Scientist: The target is antibiotic biosynthesis monooxygenase from a Clostridiales bacterium.

Its sequence is: MLVLNVYYKVKPGKREEFYEAVAQSGVAEASRQEAGNIKYDYFRATDDPDLLLLIEHWKDQEAFDFHIQQPHFKELGSIKEEYVTDTNIMKLEG

The starting nanobody, numbered sequentially along its chain, is: QVQLQESGGGLVQAGGSLRLSCAASGSIKRIKNMGWYRQAPGKQREFVAISFGDIQFEAGSVKGRFTISRDNAKNTVYLQMNSLEPEDTAVYYCNVFRGKRDYWGQGTQVTVSA

The two are predicted to dock like this:
């Protein structure tokens, strides 16, 4: 199982606007419909108003390689360029 | 309205290295998503690597040997290919996703001799 904890540092004051853009894109729903997806959920940091966490679980590397080729993954990239100042990924293999 | 020009392909011996470049032009304010795909004779086009904002992913088949990078000032993405194998022989295509559309270059041939 491939686990990614993706920490998005968002432009000050823009976290809710970023999340709303992501929600309107449908990327989470489309990602969860992929055969290789186990989990795809967003979380707000309670003590940092500019931090949004995405937790992704994928069956294996092949499932993740398929995911990053999808239009919804690429659309997320366009959205994050507008709102996100830094991305940190903690990649774990379970 | 995005135009992509690949370069850096050629003939190389197994174990060697090549660096591919892809310059974007046209309506190209800040490159957001750029990637590399390849197509070997008789096979379907396959994913190689993608630059996704400030992070990069390489396909499992090339992980540890190929590295994608970019220069935002030049709107150019690179693919560093090390430890090349004959199985890496293919036409390599640059890809940009913008405005909900994929844009493709014409490709550059990479040939790895045994």

Colleague: All the structures and shifts in binding here are computed by a model, not measured.

Scientist: The first step changes the binder with Lys32→Ala/Phe97→Tyr. What happens?

Colleague: The pair is predicted to strengthen binding greatly and becomes the running best. In CDR1, Lys32 lies against target Ser78 and Glu81, whereas the smaller alanine meets Gly77 and Glu81. In CDR3, Phe97 touches target Pro71 and Lys74, and tyrosine here touches only Lys74. These contacts don't explain the gain, and neither change can take the credit alone.

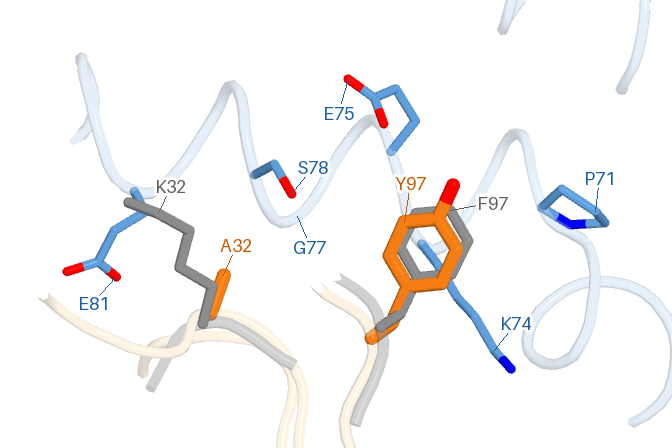
Lys32→Ala/Phe97→Tyr near target Pro71, Lys74, Gly77, Ser78 and Glu81, with old side chains gray, new ones orange and target residues blue. Here and below, any dashes link polar atoms that lie close in one sampled model; the discussion ignores those that don't recur across predictions.

Scientist: With those kept, what about Phe52→Ser in CDR2?

Colleague: The predicted effect is positive, so serine is carried forward. Phenylalanine spans target Phe73, Leu76, Gly77 and Lys80; serine keeps only Phe73, and binder Asp54 loses its salt bridge to target Lys80. However, binder Tyr37 gains contact with target Gln69, and binder Ile50 with target Ile68 and Phe73. Removing the ring may let its neighbors settle closer.

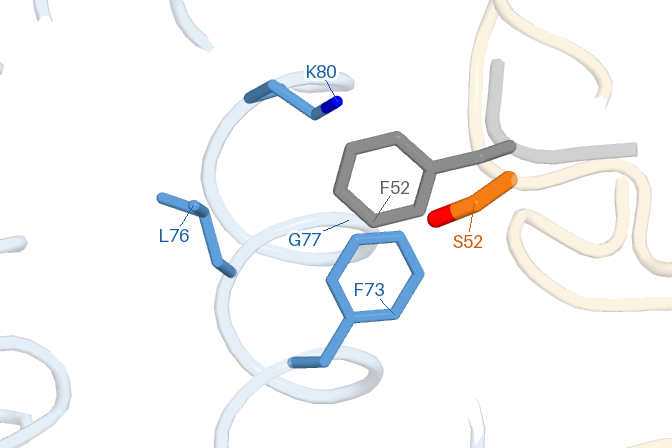
Phe52→Ser beside target Phe73, Leu76, Gly77 and Lys80.

Scientist: And Arg30→Lys/Tyr97→His?

Colleague: That is computed to be strongly unfavorable. Lysine preserves CDR1's salt bridge to target Glu81. In the running best, Tyr97 now touches target Pro71, Lys74 and Glu75 and hydrogen-bonds to Glu75, but histidine retains only Lys74. Binder Lys100 also loses Glu75. This suggests the shorter ring is costly, though the step doesn't isolate it.

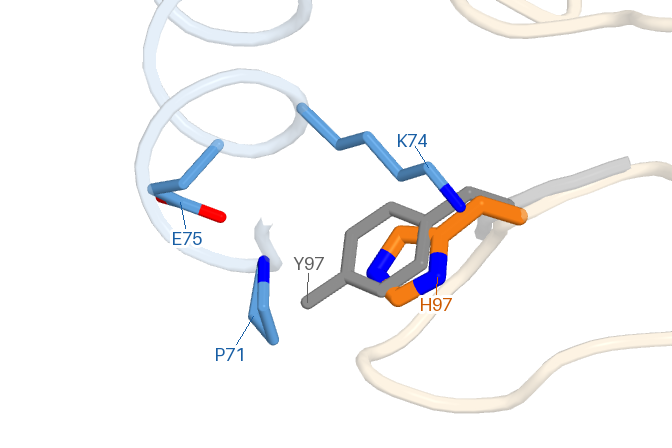
Tyr97→His with target Pro71, Lys74 and Glu75.

Scientist: How does Asn33→Leu/Gly53→Asn fare?

Colleague: It is predicted to weaken binding sharply. Asn33 in CDR1 hydrogen-bonds to the backbone of target Lys74, which leucine's side chain cannot do. In CDR2, Gly53 grazes target Glu81, while asparagine finds no lasting partner. Binder Asp54 regains its salt bridge, but Ile50 loses target Ile68 and Phe73. Either change could be responsible.

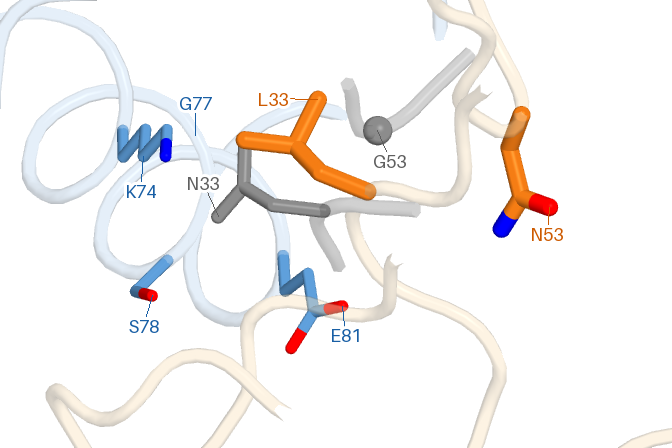
Asn33→Leu/Gly53→Asn near target Lys74, Gly77, Ser78 and Glu81.

Scientist: What does Ala32→Pro do?

Colleague: The predicted effect is about neutral, so alanine stays. Proline keeps the contact with target Glu81 and adds Ser78. Its compact, nonpolar ring seems to be tolerated without offering an advantage.

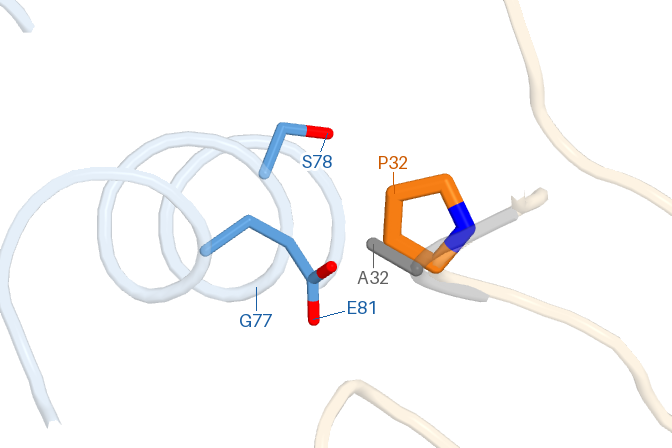
Ala32→Pro beside target Gly77, Ser78 and Glu81.

Scientist: What about Asn33→Leu on its own?

Colleague: Its predicted effect is strongly negative. Leucine touches target Phe73 and Gly77 as well as Lys74, but the backbone hydrogen bond disappears, and binder Ile50 loses target Ile68, Phe73 and Lys74. The new nonpolar contacts apparently cannot pay for the lost bond and the disturbed neighbor.

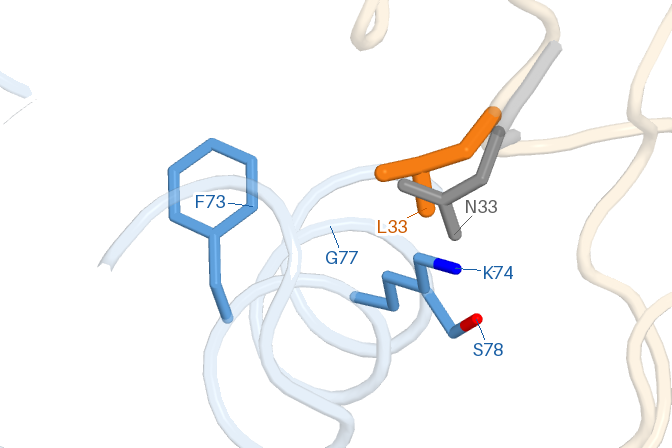
Asn33→Leu with target Phe73, Lys74, Gly77 and Ser78.

Scientist: Next is Tyr97→Met/Lys100→Gly, both in CDR3.

Colleague: Together they are computed to be highly unfavorable. They remove the ring and hydroxyl facing target Pro71, Lys74 and Glu75, plus a lysine resting against Glu75. The model cannot place this variant reliably, so its new contacts are unknown.

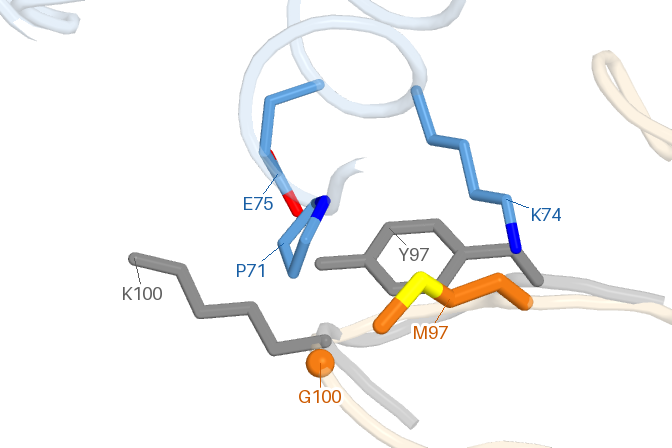
Tyr97→Met/Lys100→Gly laid onto the earlier design's pose, with target Pro71, Lys74 and Glu75.

Scientist: And Asp54→Asn/Tyr97→Glu?

Colleague: This step is predicted to weaken binding greatly. The binder shifts position, and residue 54 in CDR2 trades its hydrogen bonds with target Thr87 for one with Asn88. Glu97 forms a salt bridge to target Lys74 but lacks tyrosine's contacts with Pro71 and Glu75. Binder Arg30 switches from target Glu81 to Asp86, and binder Asn33 loses its backbone bond. New charge pairs don't seem to compensate for the rearrangement.

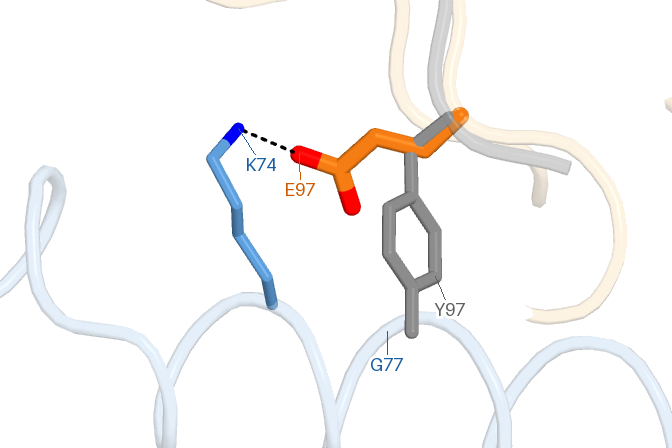
Tyr97→Glu near target Lys74 and Gly77, with the old binder laid onto the new pose.

Scientist: What comes of Phe57→Asp in CDR2?

Colleague: The predicted effect is negative. Phenylalanine sits in a hydrophobic patch of target Leu4, Phe64, Ile68, Phe73 and Ile89, while aspartate only brushes Phe64 and Ile68. A short, charged side chain probably covers this patch poorly and is costly to remove from water.

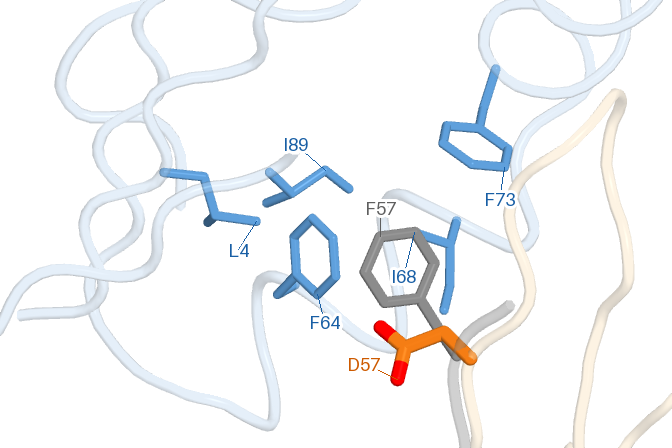
Phe57→Asp among target Leu4, Phe64, Ile68, Phe73 and Ile89.

Scientist: How about Asn33→Ile?

Colleague: It is computed to be very unfavorable. Isoleucine touches target Lys74 and Gly77 but, like leucine, cannot supply asparagine's hydrogen bond. Binder Ile50, Phe57 and Tyr97 all lose some contact too, suggesting that the disturbance spreads.

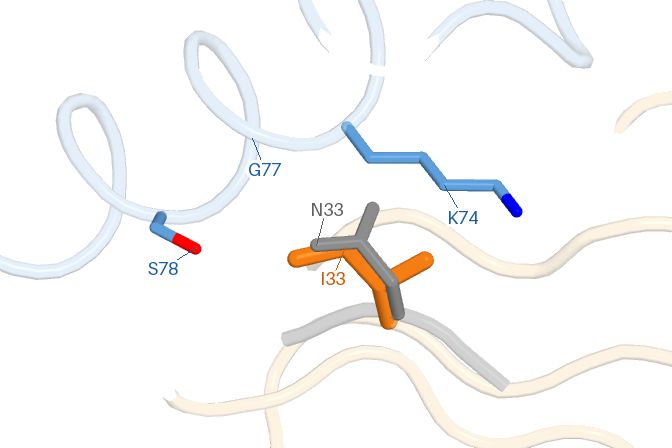
Asn33→Ile beside target Lys74, Gly77 and Ser78.

Scientist: And Ala32→Asn?

Colleague: That change is predicted to weaken binding. Asparagine keeps alanine's contact with target Glu81 and adds a hydrogen bond to the backbone of Gly77, so the contacts don't explain the loss. Partly burying an amide may cost more than the bond returns.

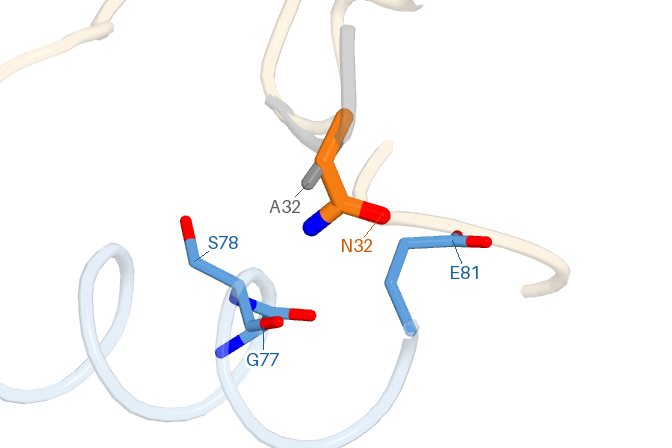
Ala32→Asn with target Gly77, Ser78 and Glu81.

Scientist: What does Tyr97→His do by itself?

Colleague: The predicted effect is negative, though less so than when paired with Arg30→Lys. Histidine again touches only target Lys74, giving up Pro71 and the hydrogen bond to Glu75. Its smaller ring probably lacks the reach to span that stretch of helix.

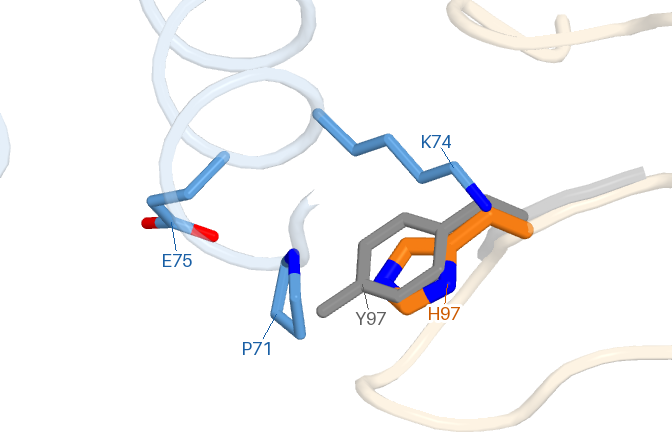
Tyr97→His beside target Pro71, Lys74 and Glu75.

Scientist: Then Ile55→Gln, in CDR2?

Colleague: It is computed to be unfavorable. Both side chains lie against Thr87 and Ile89 on a target strand, although binder Phe57 loses target Leu4 after the change. A polar amide is likely a poorer partner for this surface than a branched hydrocarbon.

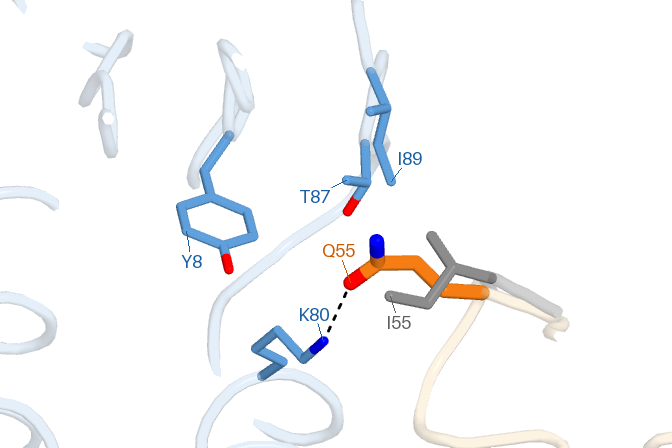
Ile55→Gln near target Tyr8, Lys80, Thr87 and Ile89.

Scientist: What happens with Asn33→Trp?

Colleague: The model predicts a large negative effect. Tryptophan keeps a hydrogen bond to the backbone of target Lys74 and adds contacts with Phe73 and Gly77, and binder Asp54 regains its salt bridge. Yet binder Arg30 loses its salt bridge to target Glu81, and binder Ala32 and Tyr37 lose contacts. The hydrogen bond alone is evidently not enough; asparagine's modest size probably matters too.

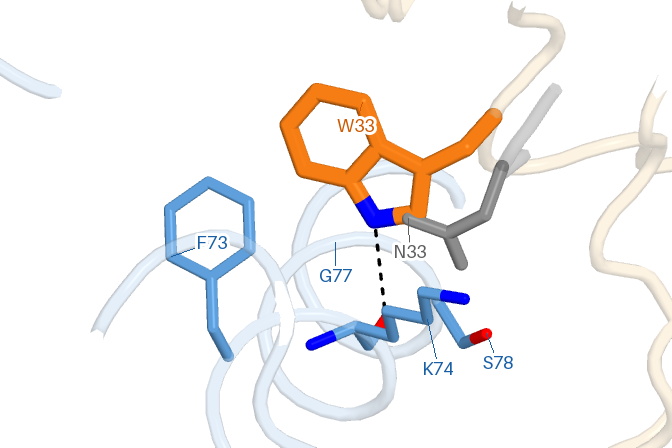
Asn33→Trp with target Phe73, Lys74, Gly77 and Ser78.

Scientist: And Ile50→Thr/Asn95→Met?

Colleague: The pair is predicted to weaken binding. Ile50 contacts target Ile68, Phe73 and Lys74, while the smaller, more polar threonine reaches only Ile68. Residue 95 in CDR3 merely skims target Lys74 either way. Lost hydrophobic contact at 50 is the likelier cause, but it isn't tested separately.

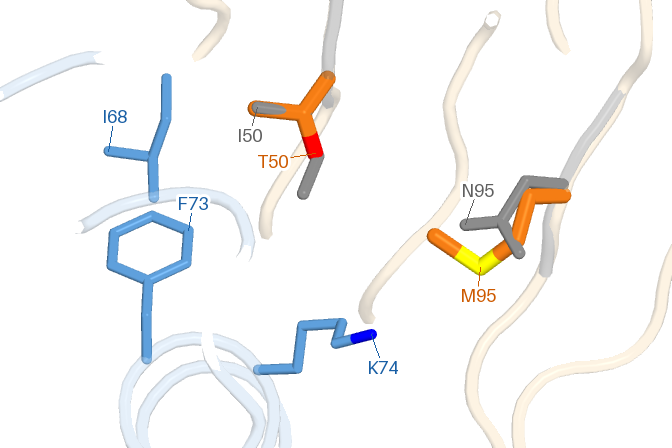
Ile50→Thr/Asn95→Met near target Ile68, Phe73 and Lys74.

Scientist: How does Tyr97→Arg turn out?

Colleague: Arginine is computed to be strongly unfavorable. It still touches target Pro71 and Lys74 but loses Glu75 despite their opposite charges, and binder Lys100 loses that contact too. A flexible, positive side chain beside target Lys74 may be a poor substitute for a rigid ring bearing a hydroxyl.

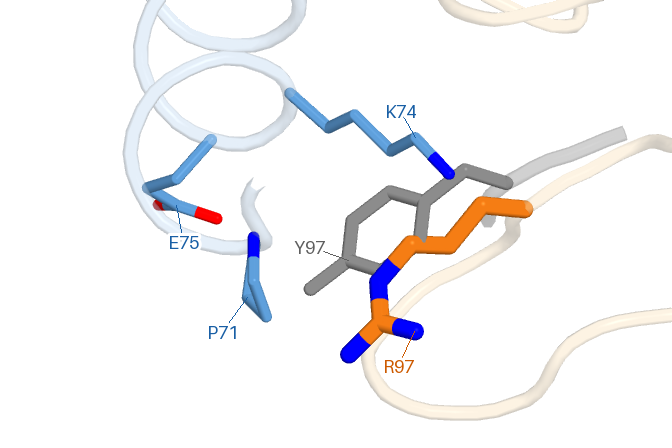
Tyr97→Arg with target Pro71, Lys74 and Glu75.

Scientist: What about Gly53→Ala?

Colleague: It is predicted to strengthen binding and joins the running best. Where glycine hardly reaches target Glu81, alanine nestles against Gly77, Lys80 and Glu81. Binder Asp54 recovers its salt bridge to target Lys80, though binder Phe57 loses target Leu4. The methyl group plausibly fills a small gap and may also steady the loop.

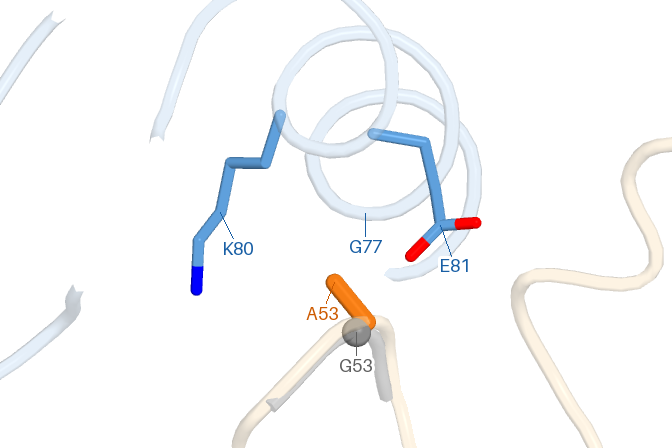
Gly53→Ala beside target Gly77, Lys80 and Glu81.

Scientist: From there, what does Arg30→Phe/Ser52→Tyr do?

Colleague: The predicted effect is strongly negative. Residue 30 still touches target Glu81 but loses its complementary charge. Tyrosine extends from target Phe73 to Leu76, Gly77 and Lys80, hydrogen-bonding to the backbones of Phe73 and Gly77. Meanwhile, binder Ile50 loses target Ile68 and Lys74. Crowding at 52 would fit the earlier result with serine, but either change may contribute.

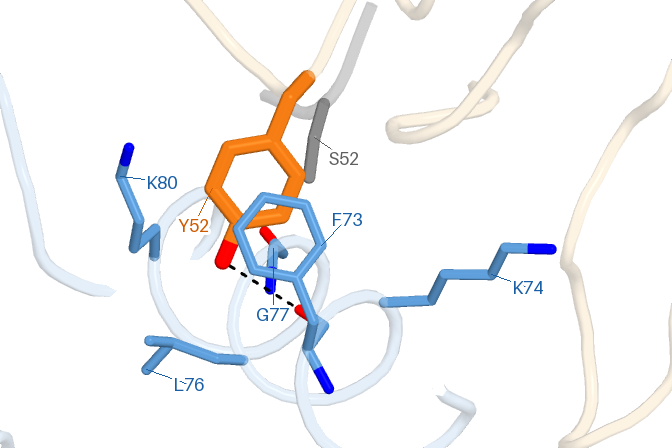
Ser52→Tyr among target Phe73, Lys74, Leu76, Gly77 and Lys80.

Scientist: And Asn33→Asp/Lys100→Tyr?

Colleague: That combination is predicted to weaken binding severely. Aspartate lacks the amide that donates a hydrogen bond to the backbone of target Lys74, and tyrosine removes a positive charge beside target Glu75. These are only possible reasons, since no dependable bound arrangement emerges.

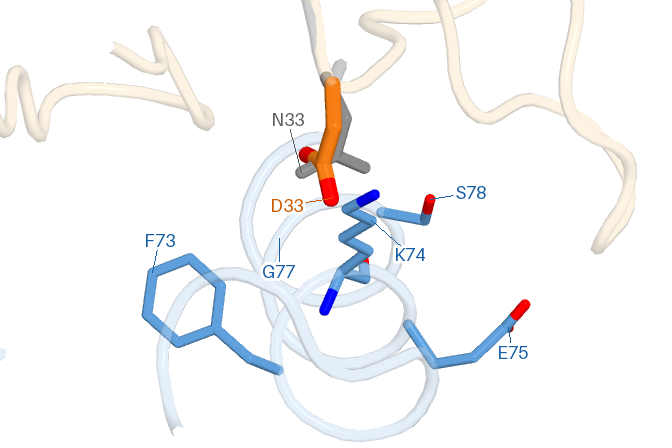
Asn33→Asp laid onto the earlier design's pose, with target Phe73, Lys74, Glu75, Gly77 and Ser78.

Scientist: Which design is best overall?

Colleague: The one carrying Lys32→Ala/Phe52→Ser/Gly53→Ala/Phe97→Tyr. Its interface is modelled with confidence, and it is predicted to bind far more strongly than the start.

Its sequence is: QVQLQESGGGLVQAGGSLRLSCAASGSIKRIANMGWYRQAPGKQREFVAISSADIQFEAGSVKGRFTISRDNAKNTVYLQMNSLEPEDTAVYYCNVYRGKRDYWGQGTQVTVSA

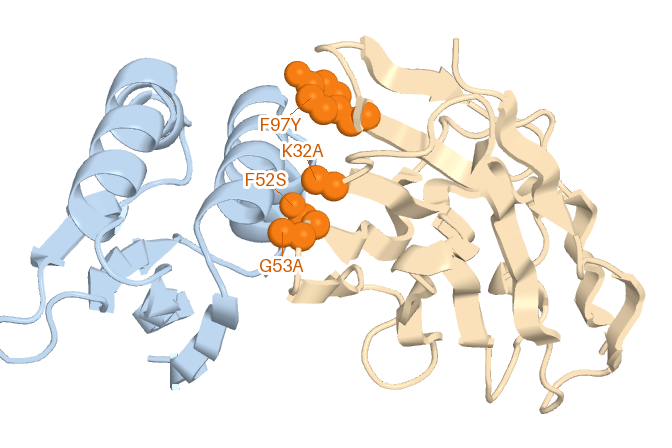
The whole final complex, with the target pale blue, the binder pale orange and the side chains that differ from the start as orange spheres.

Scientist: So what does this target want from a binder?

Colleague: Along the target helix from Pro71 to Glu81, the predictions favor well-fitted hydrogen bond donors: a compact Asn33 for the backbone of target Lys74, and an aromatic Tyr97 reaching target Glu75. Nearby, they favor small binder residues, with alanine or proline at 32, serine at 52 and alanine at 53.

They also favor hydrophobic side chains at binder positions 55 and 57, and probably 50, covering target Phe64, Ile68, Phe73 and Ile89. The best design keeps salt bridges from binder Asp54 to target Lys80 and from binder Asp102 to target Lys74, though no step isolates their value.

The predictions argue against nonpolar or bulky replacements at 33, large rings at 52, histidine or arginine at 97, and polar groups on the hydrophobic patch. Above all, they discourage side chains that gain contacts for themselves while costing their neighbors theirs.